Target, a SnoaL-like protein from Actinomycetes: MTHSTPQITELPKAVTAFLASDATTSPQTTAELFTEQAVVVDDGHTYRGRAAILDWRSGAARAFSYTKTLTSAQQLGAVIEVTERLEGDFPGGRVDLRSSFTLGRNGLIESLTIAAAD

Starting binder, a nanobody (VHH): QVQLVESGGGMVQPGGSLRLSCAASGFTFSSPQMSWVRRAPGKGPEWVSSIYPRSGNTLYADSVKGRFTISRDNAKNTLYLQMNSLKPEDTALYYCAKLNTVGNQPDFDWGQGTQVTVSS

A model of the two together, with the target as the first chain:
Amino acid sequence: MTHSTPQITELPKAVTAFLASDATTSPQTTAELFTEQAVVVDDGHTYRGRAAILDWRSGAARAFSYTKTLTSAQQLGAVIEVTERLEGDFPGGRVDLRSSFTLGRNGLIESLTIAAAD
Amino acid sequence: QVQLVESGGGMVQPGGSLRLSCAASGFTFSSPQMSWVRRAPGKGPEWVSSIYPRSGNTLYADSVKGRFTISRDNAKNTLYLQMNSLKPEDTALYYCAKLNTVGNQPDFDWGQGTQVTVSS
């Protein structure tokens, strides 16, 4: 385990923009952060290509009030892995999400996997 | 297709016990955070308990701490709520909830609920 390795101090712009997005962010603006052939896996559901990613973000509805805090960010080879803590009025009041990104051409997101962390 | 089916509710006297079950299908059961939420007559939803997938850490609302125990059996794809020392205030429709992520936003799938009634 290399936990003594410094956390990355600056995330790629597409990653930062994705993490900053919420229910008020245009789904099209979010989809444009991805390459044309990008793949998102969210809770084991796969969305391939910008059209599917746009549908994925268009289906997002804000049912809860919450804050997000970036708790870790590190680069593991080609993968950028971040953890965010969400706190709010949803069941349990807290969830940690792990997101793993790879980048493709022009600094856009080529792959993204999101799942609940411990 | 995610399915959550609660069972084990019923009528019980104060001080009694019930064990609720939530049979899950349509997803990898061991992966998501799972919760119990209840709705008392004329009231909005109240979070009861959650269990984290990997650590198995559990969280409880103050009103149920020490009386309720959440658990999961990944081999049977079943979530449980053991309810002891039941009070009339625990009367509610109890729902099983599966945490989803929609990007970096929380969302939930719900079951149809099982009724618990605690009365003399």

The binder's CDR3 loop meets a site combining acidic target residues (Asp42, Asp43) with a largely hydrophobic patch (Phe64, Tyr66, Leu86, Phe90, Val95, Leu97). CDR2 reaches target Arg94 and Asp118, while the framework covers target Pro91 and Gly92. Numbering is sequential along each chain, not by an antibody scheme.

All structures and binding effects here are inferred by computation rather than observed. Each round makes one binder replacement in the template, the best design so far.

## Round 1: Gly56Glu

Gly56 in CDR2 has no lasting contact with the target. What does glutamate do here?

Prediction: The replacement is expected to reduce affinity. The variant cannot be placed reliably, so contacts offer no explanation.

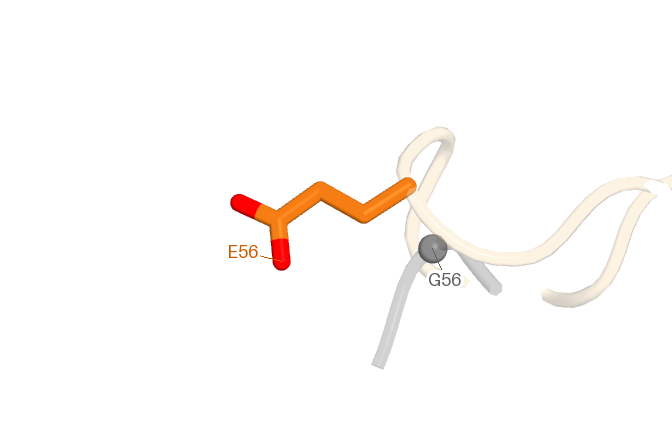
Gly56Glu, with the old side chain gray and the new orange; target residues, otherwise blue, are too distant to appear. Dashes in these pictures mark polar contacts in a single prediction; the description keeps to bonds found in a majority of the models.

## Round 2: Asn104Gly

Asn104 in CDR3 hydrogen-bonds to the target backbone at Leu19 and Ser21 and rests against target Lys68. What follows from removing its side chain?

Prediction: The variant is far superior by the score and becomes the template. The Gly104 backbone hydrogen-bonds to target Asp42. Binder Val102 gains packing and a backbone hydrogen bond with target Ala61, and binder Gly103 bonds to target Arg57, although binder Gln105 loses its packing against target Tyr66. Glycine's small size and flexibility probably let the loop settle closer.

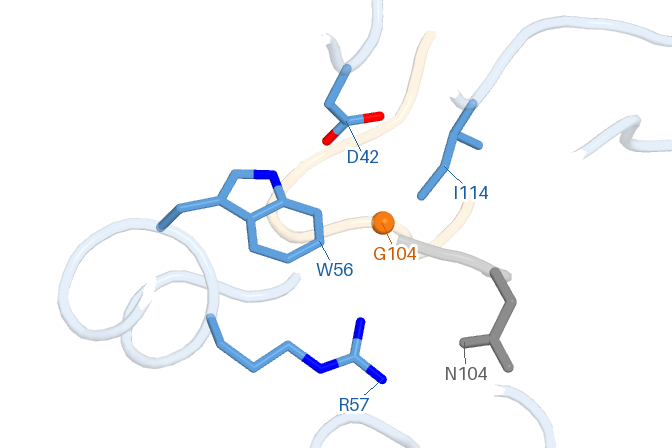
Asn104Gly near target Asp42, Trp56, Arg57 and Ile114, with the old binder overlaid on the new pose.

## Round 3: Pro106Ile

Pro106 in CDR3 lies against target Tyr66, Leu86 and Phe90. How does isoleucine compare?

Prediction: Isoleucine is expected to enhance affinity and is carried forward. It keeps those contacts, adds target Phe64 and Leu97, and hydrogen-bonds through its backbone to Tyr66. The gain may reflect both fuller hydrophobic packing and a backbone NH, which proline lacks.

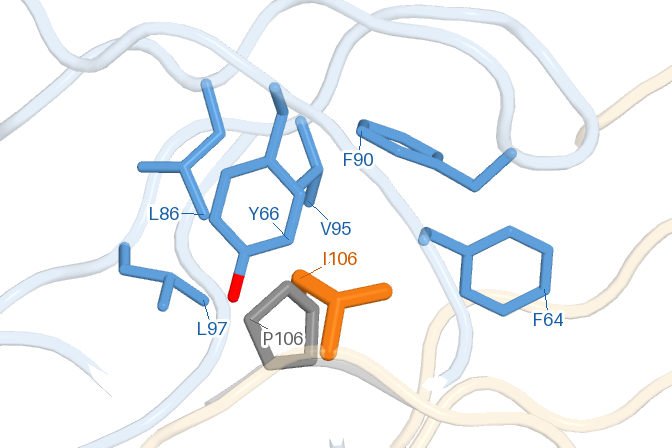
Pro106Ile among target Phe64, Tyr66, Leu86, Phe90, Val95 and Leu97.

## Round 4: Gly104Asn

The Gly104 backbone bonds to target Asp42. What happens if asparagine returns, now alongside binder Ile106?

Prediction: By the score, this variant is far inferior. Asn104 contacts target Phe18 and bonds to its backbone instead. Ile106 gains target Val95, but binder Val102 loses its hold on target Ala61, suggesting that the side chain displaces the loop.

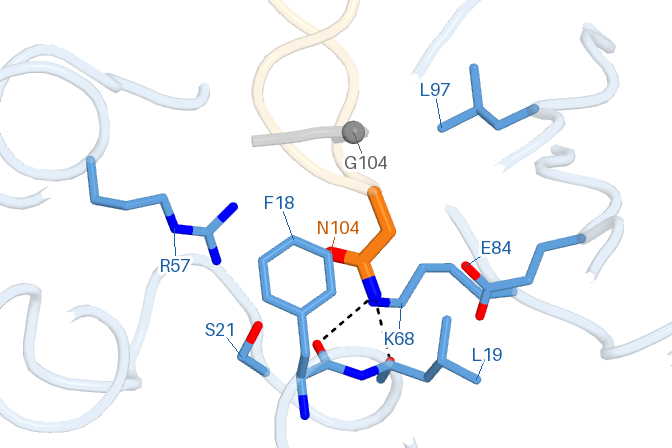
Gly104Asn near target Phe18, Leu19, Ser21 and Lys68, with the old binder overlaid on the new pose.

## Round 5: Gly103Asn

Neighboring Gly103 makes backbone hydrogen bonds to target Asp42 and Arg57. How does asparagine fare here?

Prediction: A large reduction in affinity is expected. Asn103 keeps both bonds and adds packing against target Trp56, Arg57 and Ala60. However, binder Val102 parts from target Ala61, and binder Gly104 loses its bond to Asp42. Making room for the side chain seems to cost the neighbors their contacts.

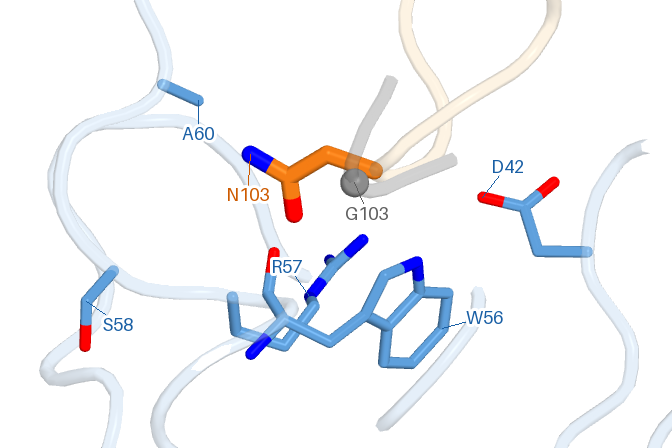
Gly103Asn beside target Asp42, Trp56, Arg57 and Ala60.

## Round 6: Gln105Gly

In the template, CDR3 residue Gln105 touches target Asp22 and Ala61 and hydrogen-bonds to target Tyr66. What would another glycine do?

Prediction: It is expected to reduce affinity. Gly105 only grazes Ala61 and Tyr66, and binder Ile106 loses its bond to Tyr66. Binder Thr101 gains a backbone bond to target Asp43, apparently too little compensation for the missing glutamine.

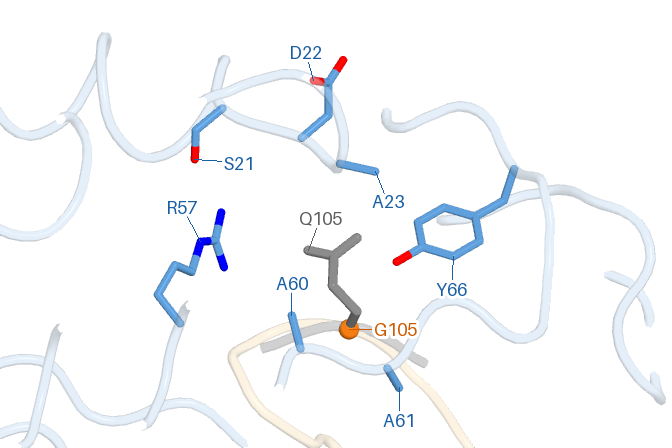
Gln105Gly with target Asp22, Ala61 and Tyr66.

## Round 7: Gly103Glu

Gly103 holds target Asp42 and Arg57 through its backbone. What is the effect of an acidic side chain?

Prediction: The result is far inferior by the score. No dependable binding arrangement emerges, so the cause is uncertain. Crowding would fit both this result and Gly103Asn, and repulsion from Asp42 could add to it.

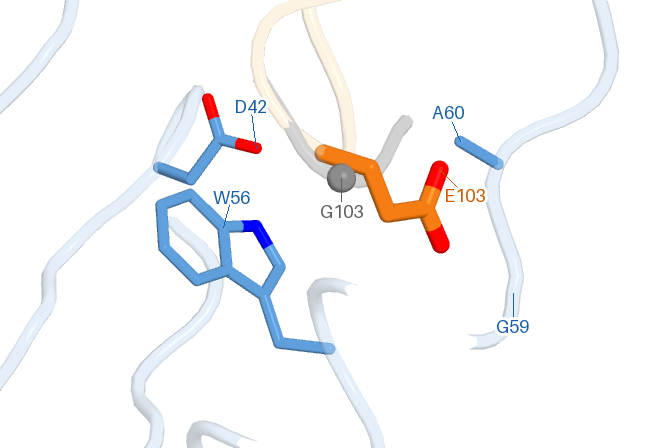
Gly103Glu near target Asp42, Trp56, Gly59 and Ala60.

## Round 8: Leu99Pro

Leu99 in CDR3 rests on target Val95. How does proline perform in its place?

Prediction: Proline is inferior by the score. It scarcely reaches Val95, and CDR2 loses some contacts with target Asp118, though binder Ile106 picks up Val95 and binder Gln33 bonds to the target Arg94 backbone. The compact ring probably cannot supply leucine's hydrophobic reach.

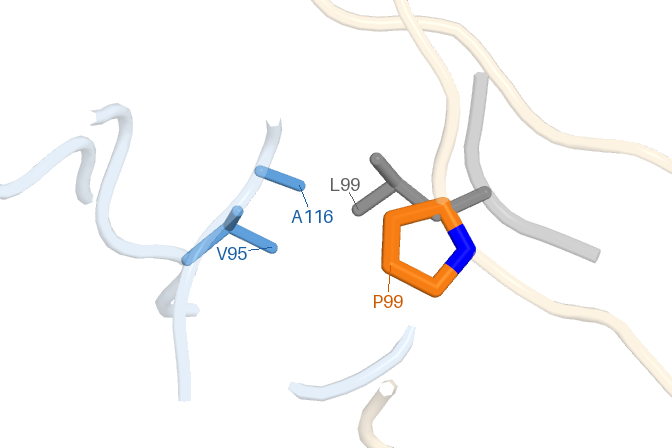
Leu99Pro beside target Val95 and Ala116.

## Round 9: Gln105His

Gln105 lies against target Asp22 and Ala61 while bonding to target Tyr66. What changes with histidine, another polar residue?

Prediction: Reduced affinity is expected. His105 keeps the Asp22 contact and Tyr66 bond but leans on target Arg57 and Ala60 instead of Ala61. Binder Val102 also loses Ala61, and binder Ile106 loses its Tyr66 bond, as with Gln105Gly. Glutamine may therefore help position its neighbors.

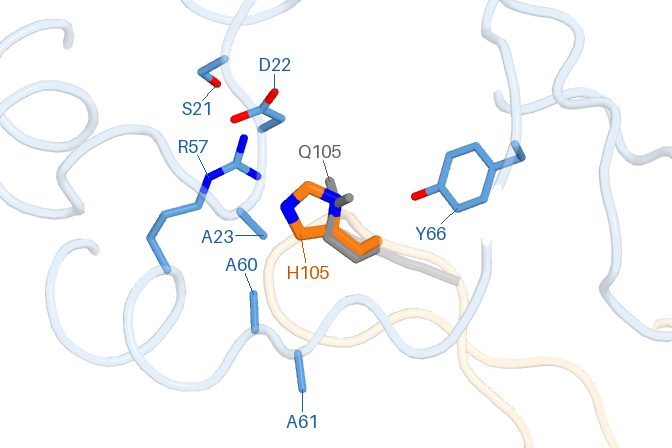
Gln105His among target Asp22, Arg57, Ala60, Ala61 and Tyr66.

## Round 10: Tyr52Gly

Tyr52 in CDR2 hydrogen-bonds to the backbone and side chain of target Arg94 and touches target Asp118. What does replacing it with glycine do?

Prediction: Affinity is expected to stay about the same, and the template keeps tyrosine. Gly52 makes no persistent contact, binder Ser55 loses its backbone bond to Asp118, and binder Leu99 slips off target Val95. Binder Arg54 moves away from like-charged target Arg98, which might compensate, but the contacts do not clearly explain the tie.

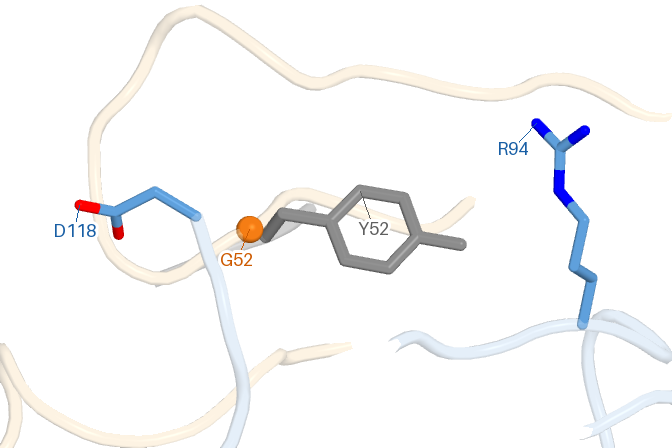
Tyr52Gly with target Arg94 and Asp118.

## Round 11: Gly104Phe

Gly104 meets target Asp42 with a backbone hydrogen bond. How does an aromatic ring fare at this position?

Prediction: Phenylalanine is expected to reduce affinity sharply. The modelled complex is too uncertain to assign contacts, but a bulky ring plausibly prevents the close approach that glycine allows.

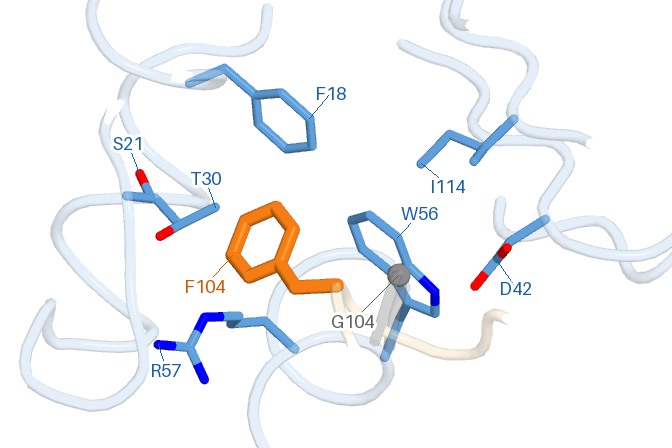
Gly104Phe near target Phe18, Asp42, Trp56, Arg57 and Ile114.

## Round 12: Leu99Asn

Leu99 makes a hydrophobic contact with target Val95. What about a polar side chain of similar size?

Prediction: The score rates asparagine far inferior. It only brushes target Asp43, Val95 and Ala116, although binder Ile106 gains contact with Val95. As with proline, lost leucine packing is a likely cause, perhaps compounded by burying an amide without a partner.

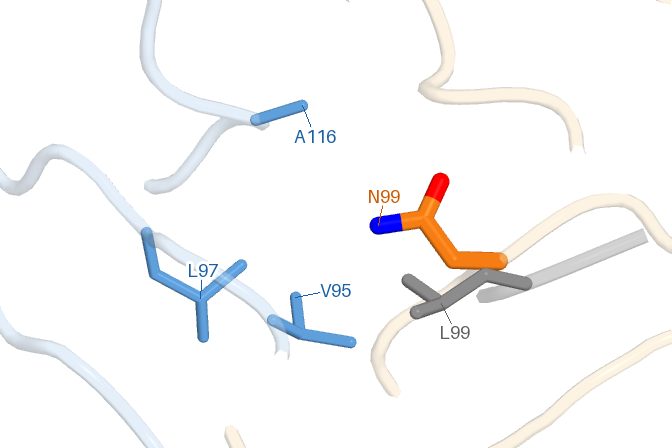
Leu99Asn beside target Val95, Leu97 and Ala116.

## Round 13: Phe108Met

Phe108 in CDR3 sits against target Phe64, Phe90 and Pro91. How does methionine compare?

Prediction: Enhanced affinity is expected, and Met108 joins the template. It touches the same residues, while binder Leu99 gains target Phe90 and binder Ile106 loses target Leu97. A flexible hydrophobic chain may let this cluster fit together better, though the contacts alone do not settle it.

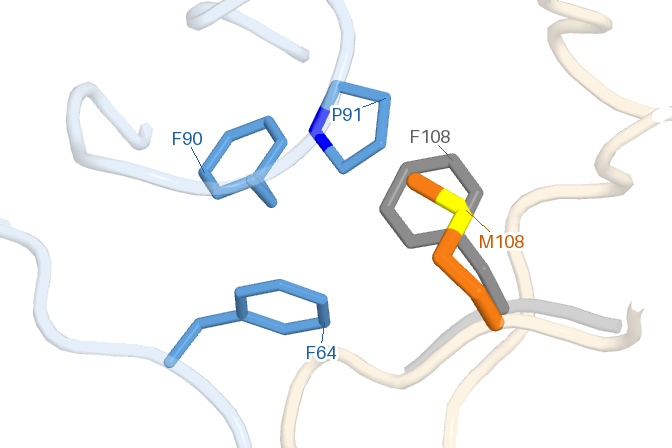
Phe108Met against target Phe64, Phe90 and Pro91.

## Round 14: Asn100Tyr

Asn100 in CDR3 makes only glancing contact with target Asp43. What does the larger tyrosine do?

Prediction: This variant is inferior by the score. Tyr100 does press against Asp43, so the contacts leave the decline unexplained. Covering a carboxylate without bonding to it may carry a desolvation cost.

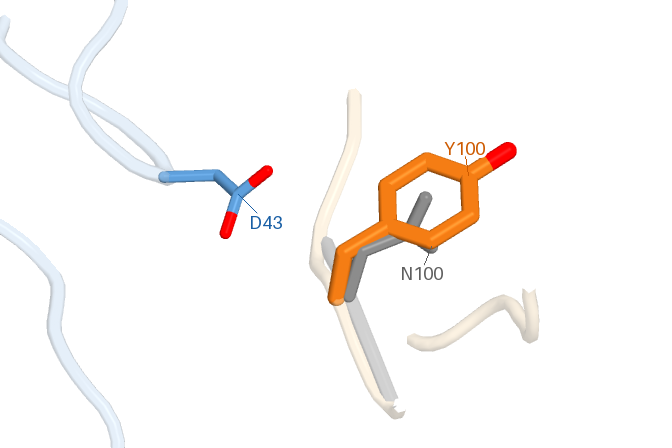
Asn100Tyr beside target Asp43.

## Round 15: Arg54Ser

Arg54 in CDR2 lies near target Arg98 and bonds through its backbone to target Asp118. What follows from a small, neutral replacement?

Prediction: The two designs are comparable by the score, so the template stands. Ser54 keeps the backbone bond and removes the pairing of positive charges, suggesting that their repulsion costs little.

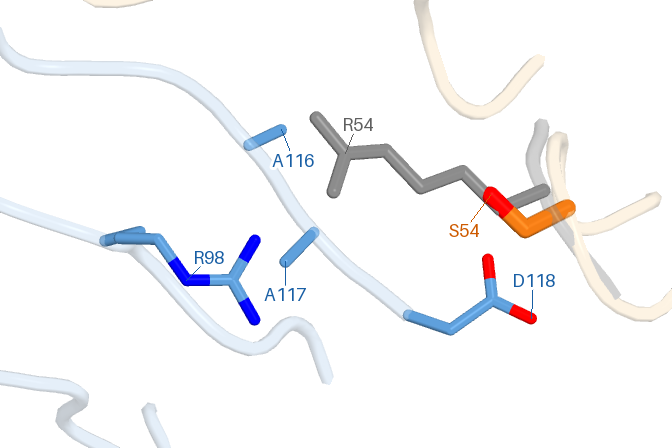
Arg54Ser near target Arg98 and Asp118.

## Round 16: Ser50Tyr

Ser50 in CDR2 lightly touches target Pro91 and Gly92. How does the design respond to tyrosine?

Prediction: The replacement is expected to reduce affinity greatly. Tyr50 rests on Gly92, but binder Tyr52 loses its bond to the target Arg94 backbone. Since Tyr52Gly gives up that bond with little effect, crowding against the target loop seems the likelier cause.

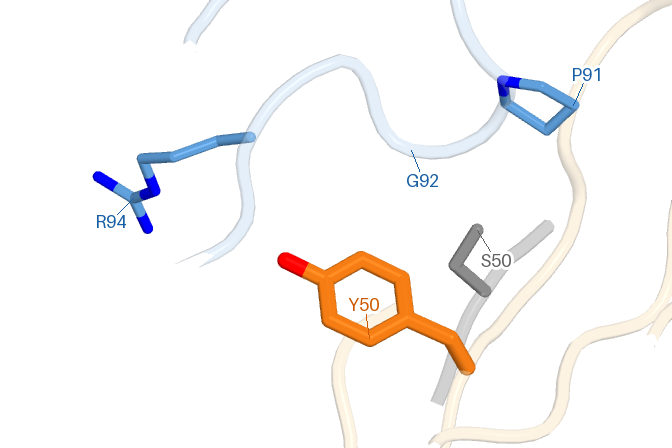
Ser50Tyr with target Pro91, Gly92 and Arg94.

## Round 17: Gly104Lys

Gly104 still bonds to target Asp42 through its backbone. What does a long, positively charged side chain bring?

Prediction: Lysine is far inferior by the score. It forms a salt bridge with target Glu84 and contacts target Phe18 and Ile114, but approaches like-charged target Lys68. Binder Gln33 gains a bond to the target Arg94 backbone, while binder Thr101 loses its Asp42 bond and binder Val102 leaves target Ala61. As with asparagine and phenylalanine, the side chain probably unseats the loop.

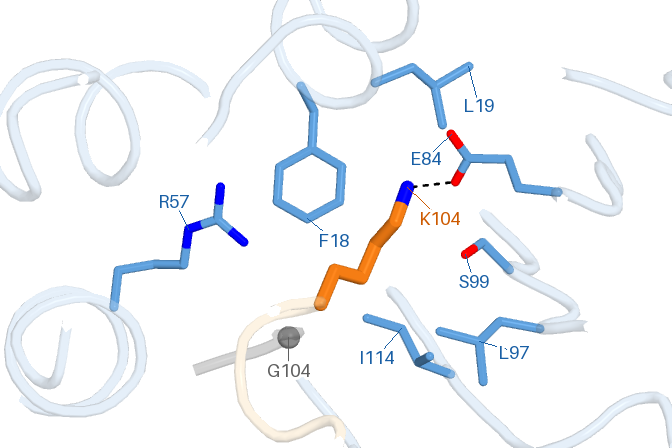
Gly104Lys among target Phe18, Arg57, Glu84 and Ile114.

## What this target wants

The best design carries Asn104Gly, Pro106Ile and Phe108Met and is far superior to the start by the score, with a confidently predicted interface.

Final sequence: QVQLVESGGGMVQPGGSLRLSCAASGFTFSSPQMSWVRRAPGKGPEWVSSIYPRSGNTLYADSVKGRFTISRDNAKNTLYLQMNSLKPEDTALYYCAKLNTVGGQIDMDWGQGTQVTVSS

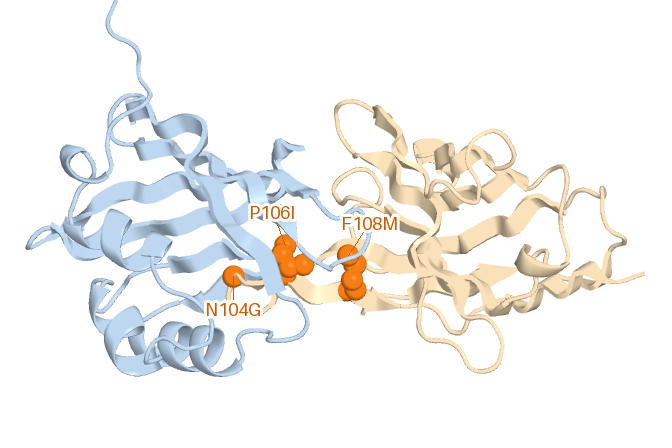
The final complex, with the target pale blue, the binder pale orange and side chains that differ from the start as orange spheres.

The predictions favor a CDR3 that binds closely through its backbone. Glycines at binder positions 103 and 104 bond to target Asp42, with Gly103 also reaching target Arg57, while binder Val102 holds target Ala61. Glutamine is preferred at 105, bonding to target Tyr66. Binder Thr101 and Lys98 engage target Asp42 and Asp43 respectively, though neither is varied here.

For the patch around target Phe64, Phe90 and Val95, the predictions favor nonaromatic hydrophobic side chains: binder Leu99, Ile106 and Met108. Framework residues Val37, Trp47 and Trp110, also unvaried, cover target Pro91, and nearby binder position 50 does better with small serine than with tyrosine. Binder positions 52 and 54 each tolerate a smaller residue.

The predictions argue against side chains at binder positions 103 and 104, proline or asparagine at 99, glycine or histidine at 105, and tyrosine at 50 or 100. On this target, added side-chain contacts appear to be a poor trade whenever they cost CDR3 its backbone hydrogen bonds.